Residue changes in a nanobody modelled against a Roseateles PEP-CTERM protein

The target was a PEP-CTERM sorting domain-containing protein from unclassified Roseateles.

Target sequence: MFASKTIARFAVPALLGSLALAGTASAASMTEGFDSMTPAGWTVKNNSVPLGSTSWFQGTTSVFTSQAGAANSYAGVNYNSTAGAGDISNWLITPTMSFNNGDVVSFYTRTASGSIWPDALELRFSATGGTNVGSTATSVGSFTNLLVSINPALDAGGYPEDWTMYTATISGLSGTTNGALAFRYVVADGGPSGNNSNYIGIDTFSITAAVPEPGTYALMGLGLLGLGLRARSNSRKTK

Starting nanobody, numbered sequentially rather than by an antibody scheme: QVQLQESGGGLVQAGGSLRLSCAASGNDFLIPRVGWYRQAPGKEREFVAAISWNGRTKYADSVKGRFTISRDNAKNTVYLQMNSLKPEDTAVYYCASGLGDYWGQGTQVTVSS

All structures and binding outcomes described here were computed, not measured.

The first candidate changed binder Ser52 to Asn in CDR2 and ranked higher, becoming the incumbent. Serine had only grazed target Pro192 and Ser193. Asparagine lay against Ser193 and hydrogen-bonded to the backbone of Ser193 and Gly194, suggesting that a closer fit to this loop helped.

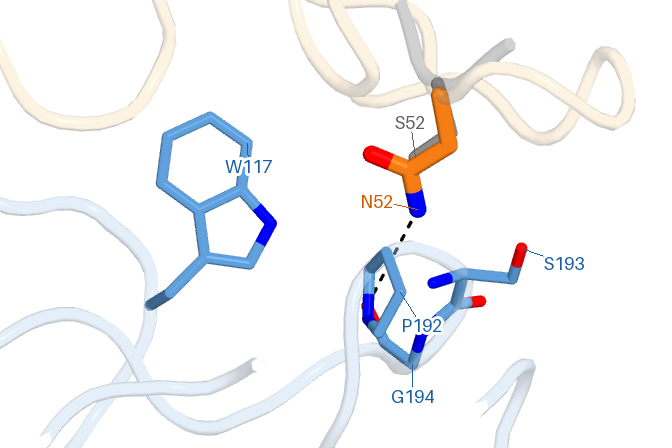
Ser52 to Asn, with the old side chain gray, the new one orange, and target Trp117, Pro192, Ser193 and Gly194 blue. These views use one predicted model apiece and draw its polar contacts as dashes; the text follows the consensus of the predictions, so the two can differ.

Changing Arg33 to Tyr in CDR1, with Trp53 to Ile and Lys58 to His in CDR2, gave a large predicted loss. Arg33 had rested against target Tyr79, Trp117 and Pro192 while hydrogen-bonding to the backbone of the Gly191–Ser197 loop, a network tyrosine probably could not reproduce. The candidate had no reliable modelled placement, so its contacts were unknown.

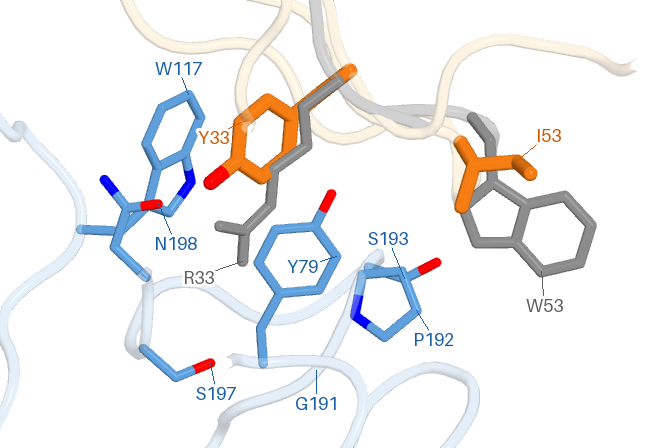
Arg33 to Tyr and Trp53 to Ile, overlaid on the earlier pose near target Tyr79, Trp117 and Ser193.

With Arg33 to Phe, Asn54 to Tyr in CDR2 and Lys58 to Met, predicted binding was much weaker. No dependable complex emerged. Phenylalanine and methionine side chains cannot donate hydrogen bonds, which plausibly mattered because Arg33 had bonded to the target loop and Lys58 to the backbone of target Ile116 and Asn195.

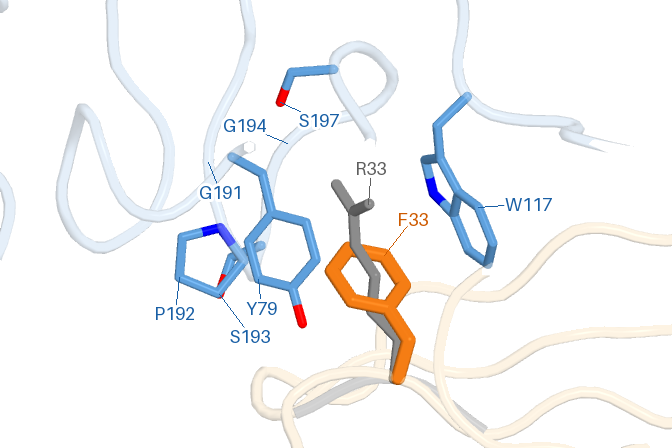
Arg33 to Phe, overlaid on the earlier pose near target Tyr79, Trp117 and Pro192.

A candidate combining Arg33 to Thr, Lys58 to Arg and, in CDR3, Gly98 to Ala ranked far lower. Its position on the target was uncertain. Threonine was probably too short to reach the backbone groups that arginine had engaged, although the changes could not be separated.

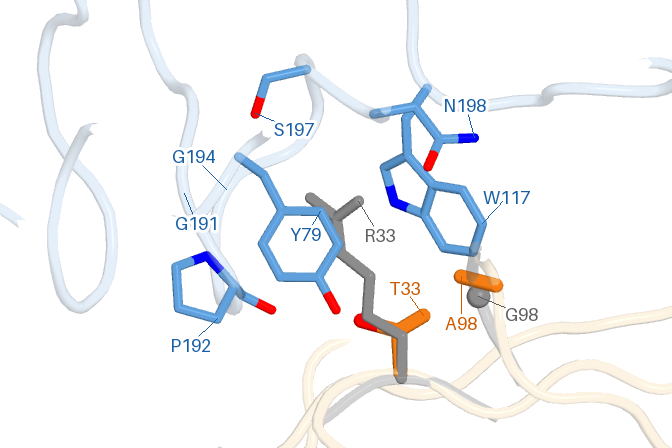
Arg33 to Thr and Gly98 to Ala, overlaid on the earlier pose near target Tyr79, Trp117 and Asn198.

The modelled interaction became much weaker with Arg33 to Lys, Gly98 to Asn and Leu99 to Ala. Lysine kept part of arginine's network, and both new CDR3 residues made backbone hydrogen bonds to target Asn198. However, Ala99 lacked leucine's packing against target Tyr79 and Tyr199, and binder Asp101 left target Ser62, so CDR3 may have been less well seated.

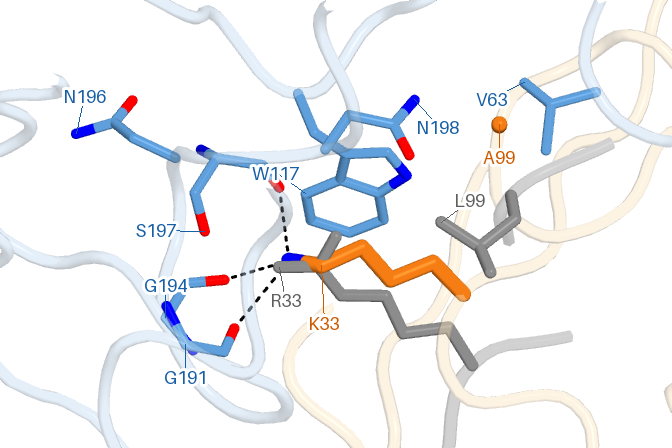
Arg33 to Lys and Leu99 to Ala, with target Val63, Trp117, Gly191 and Asn198.

Pairing Arg33 to Lys with Asp101 to Glu in CDR3 produced a predicted loss. The longer glutamate reached target Val63 as well as Ser62. Lysine preserved arginine's packing but not its bond to target Gly194, and binder Trp53 lost its bond to target Ser193; these losses may have outweighed the added contact.

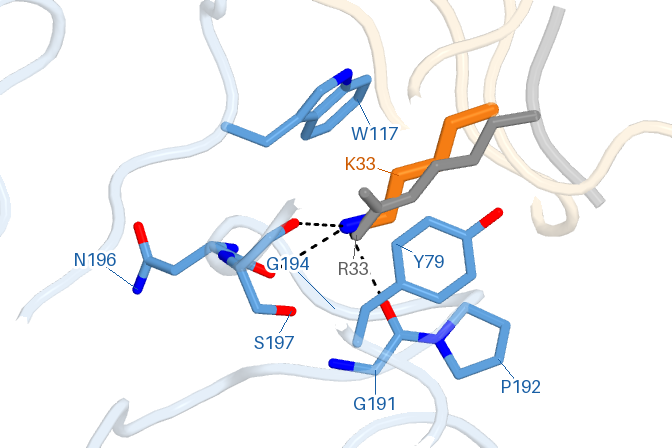
Arg33 to Lys, with target Tyr79, Trp117, Pro192 and Gly194.

The combination of Arg33 to Lys, Leu99 to Thr and Asp101 to Glu was predicted to bind better and became the incumbent. Only Thr99 distinguished it from the preceding candidate, so threonine made the difference in this setting. It touched target Val63 instead of Tyr79 and Tyr199, while binder Glu101 hydrogen-bonded to target Ser62. The compact, branched side chain may have let CDR3 settle more favorably.

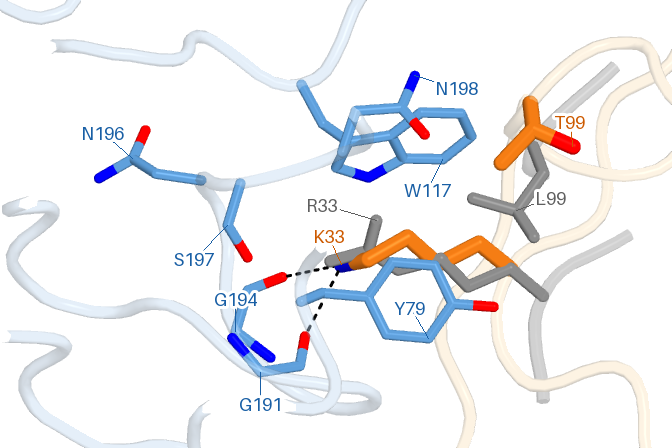
Arg33 to Lys and Leu99 to Thr, with target Tyr79, Trp117 and Asn198.

Changing Pro32 to Ala in CDR1 and Gly98 to Ala brought a predicted gain, and both were carried forward. Each alanine kept its predecessor's contacts, Ala32 with target Tyr79 and Pro192, and Ala98 with target Asn198. Binder Lys33 gained bonds to the backbone of target Asn196 and Ser197, suggesting an indirect benefit through altered loop shape or flexibility.

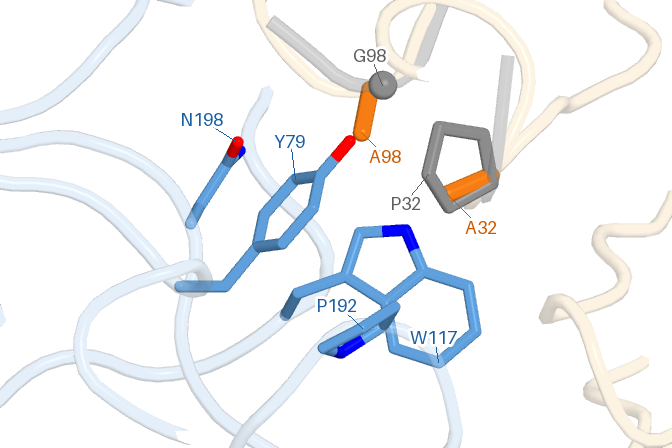
Pro32 to Ala and Gly98 to Ala, with target Tyr79, Trp117, Pro192 and Asn198.

A candidate carrying Phe29 to Gln in CDR1, Lys58 to Ile and Ala98 to His was predicted to bind far worse. Gln29 only brushed target Asn80, where phenylalanine had packed. Ile58 kept its nonpolar contacts but could not make lysine's bonds to target Ile116 and Asn195. His98 engaged target Trp117 in place of Asn198, apparently without compensating.

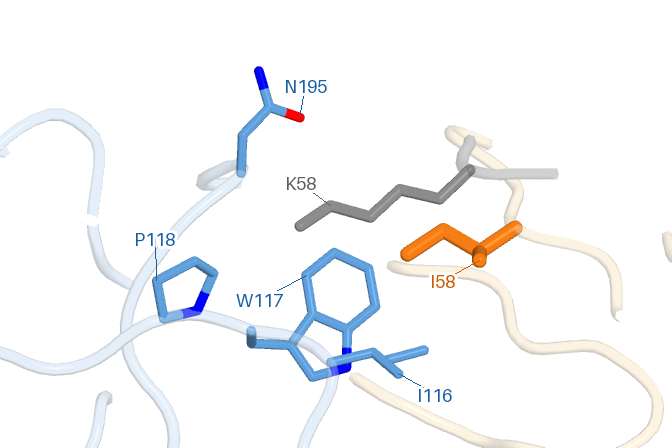
Lys58 to Ile, with target Ile116, Trp117, Pro118 and Asn195.

Together, Lys33 to Val and the CDR2 changes Ala50 to Ile and Asn52 to Ser ranked far lower. The binder could not be placed with confidence. Valine lacks lysine's reach and amino group, isoleucine might have crowded target Trp117, and serine reversed an earlier gain, so any of them could have contributed.

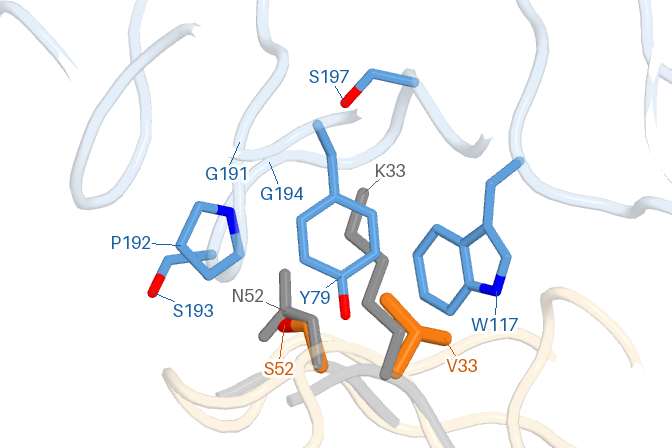
Lys33 to Val and Asn52 to Ser, overlaid on the earlier pose near target Trp117, Pro192 and Ser193.

Phe29 to Tyr with Asn52 to Asp made predicted binding much weaker. Tyr29 contacted target Pro192 instead of Asn80. Asp52 bonded to target Trp117 but lost asparagine's contacts with Ser193 and Gly194. Unlike an amide, a carboxylate cannot donate hydrogen bonds, and its charge may have been unwelcome beside the loop's backbone oxygens.

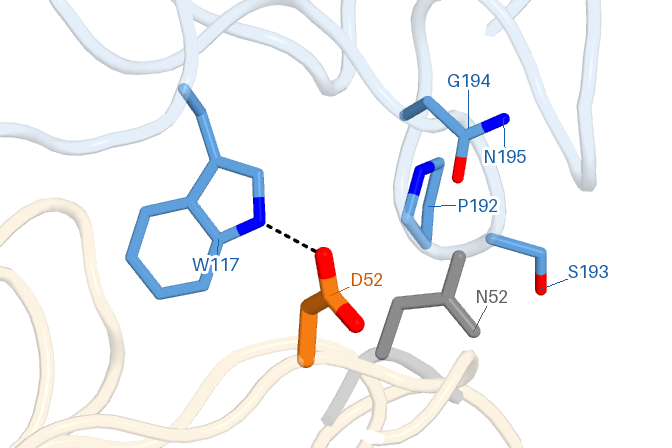
Asn52 to Asp, with target Trp117, Ser193 and Gly194.

With Phe29 to Leu, Leu30 to Asp in CDR1 and Asn54 to Gly, the modelled interaction grew stronger, giving a new incumbent. Leu29 stayed against target Asn80 and added hydrogen bonds from its own backbone to Tyr79 and Asn80. Gly54 held target Ser193 through its backbone, whereas Asp30, like the leucine before it, had little target contact. A better main-chain fit was plausible, but no change could be credited alone.

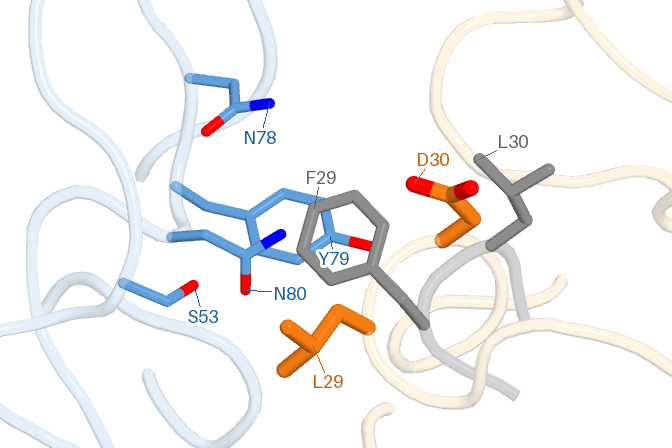
Phe29 to Leu and Leu30 to Asp, with target Ser53, Asn78, Tyr79 and Asn80.

Changing Leu29 to Arg, Ile51 to Asn in CDR2 and Ala98 to Lys caused a large predicted loss. Arg29 reached target Ser53 but lost the backbone bond to Asn80, and binder position 51 remained marginal to the interface. Lys98 leaned on target Tyr79 instead of bonding to Asn198, while binder Glu101 disengaged from target Ser62. The long lysine may have displaced CDR3.

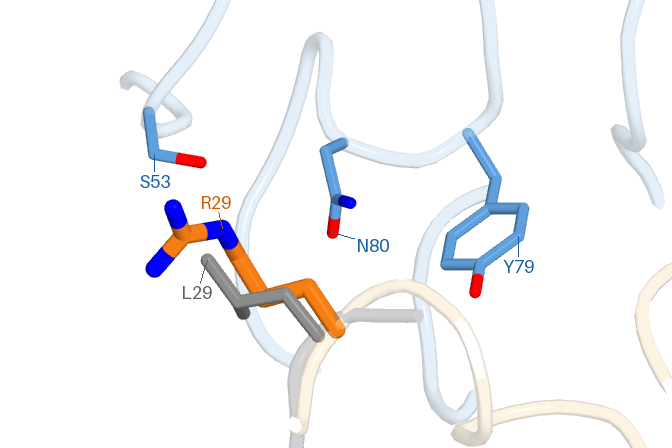
Leu29 to Arg, with target Ser53, Tyr79 and Asn80.

The set of Lys33 to Pro, Thr99 to Asn and Glu101 to Ser ranked far below the incumbent. Proline still touched target Tyr79 and Trp117 but made none of lysine's hydrogen bonds, suggesting that packing alone was insufficient. Asn99 also lost contact with target Tyr199, and the shorter Ser101 lacked the bond to target Ser62.

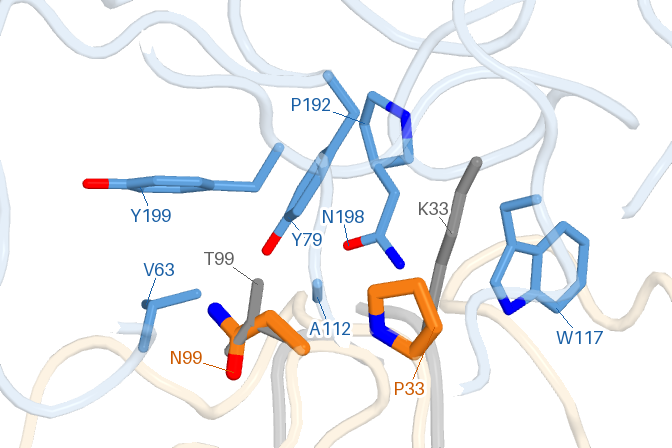
Lys33 to Pro and Thr99 to Asn, with target Val63, Tyr79, Trp117 and Tyr199.

On its own, Asn52 to Ala left predicted binding about the same, and the incumbent was retained. Alanine gave up the bonds to target Ser193 and Gly194 but remained against Trp117 and Ser193. Those bonds therefore appeared dispensable in this background. Close contact with Ser193, shared by asparagine and alanine but not serine or aspartate, better matched the outcomes.

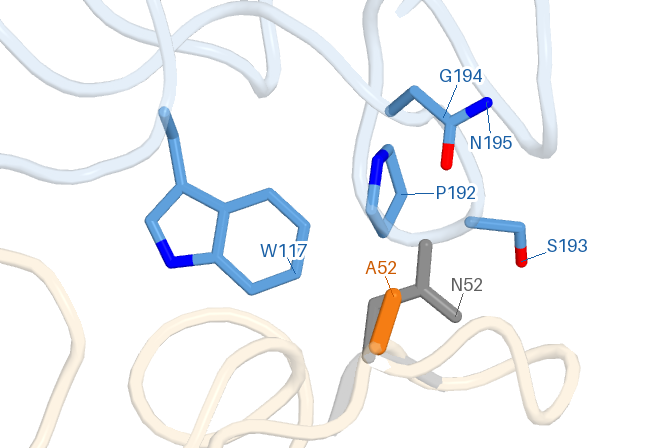
Asn52 to Ala, with target Trp117, Pro192, Ser193 and Gly194.

A candidate with Leu29 to Trp and Gly54 to Tyr was predicted to bind worse. Trp29 made no stable contact, forfeiting the bonds to target Tyr79 and Asn80. Tyr54 lay against target Ser193 without glycine's backbone bond, and binder Lys33 lost its bond to target Gly194. One or both rings may have been too bulky for a close approach.

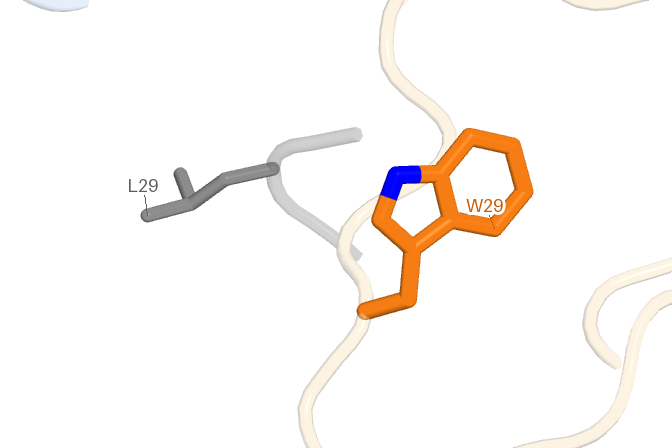
Leu29 to Trp, with the old binder overlaid on the new pose and no target residue near enough to draw.

The best design overall carried Phe29 to Leu, Leu30 to Asp, Pro32 to Ala, Arg33 to Lys, Ser52 to Asn, Asn54 to Gly, Gly98 to Ala, Leu99 to Thr and Asp101 to Glu. It ranked far higher than the starting nanobody, and its interface was predicted with confidence.

Final sequence: QVQLQESGGGLVQAGGSLRLSCAASGNDLDIAKVGWYRQAPGKEREFVAAINWGGRTKYADSVKGRFTISRDNAKNTVYLQMNSLKPEDTAVYYCASATGEYWGQGTQVTVSS

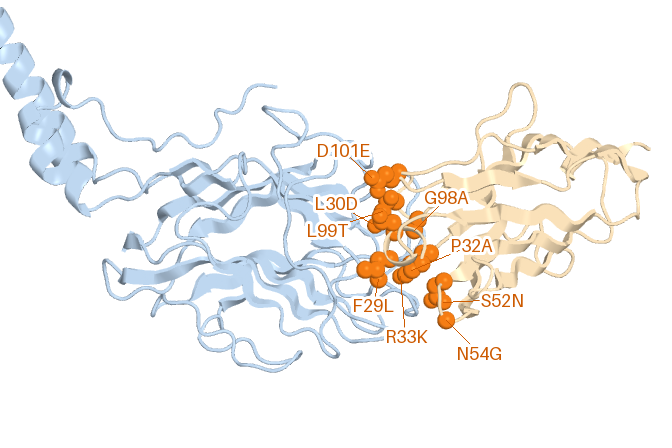
The final complex, with the target pale blue, the binder pale orange and side chains differing from the start as orange spheres.

The predictions favored a binder that hydrogen-bonded to the backbone of the target's loops while packing against target Tyr79, Ile116, Trp117 and Pro192. Central to this was a long, positively charged donor at binder position 33, either lysine or arginine. Binder Lys58 supplied further bonds to the target backbone, Phe47 and Ala50 covered target Ile116 and Trp117, and Arg56 formed a salt bridge with target Asp189, although Phe47 and Arg56 were never varied.

Around this core, the predictions favored modest side chains that appeared to let the binder's main chain approach: leucine at 29, alanine at 32 and 98, asparagine or alanine at 52, and glycine at 54. Binder Thr99 with Glu101 suited the target patch formed by Ser62, Val63 and Tyr199. The predictions disfavored uncharged residues at binder position 33, replacement of Lys58, aspartate at 52, tyrosine at 54, tyrosine or tryptophan at 29, and side chains larger than alanine at 98. Each of these was tested only alongside other changes, so its individual cost remained an inference.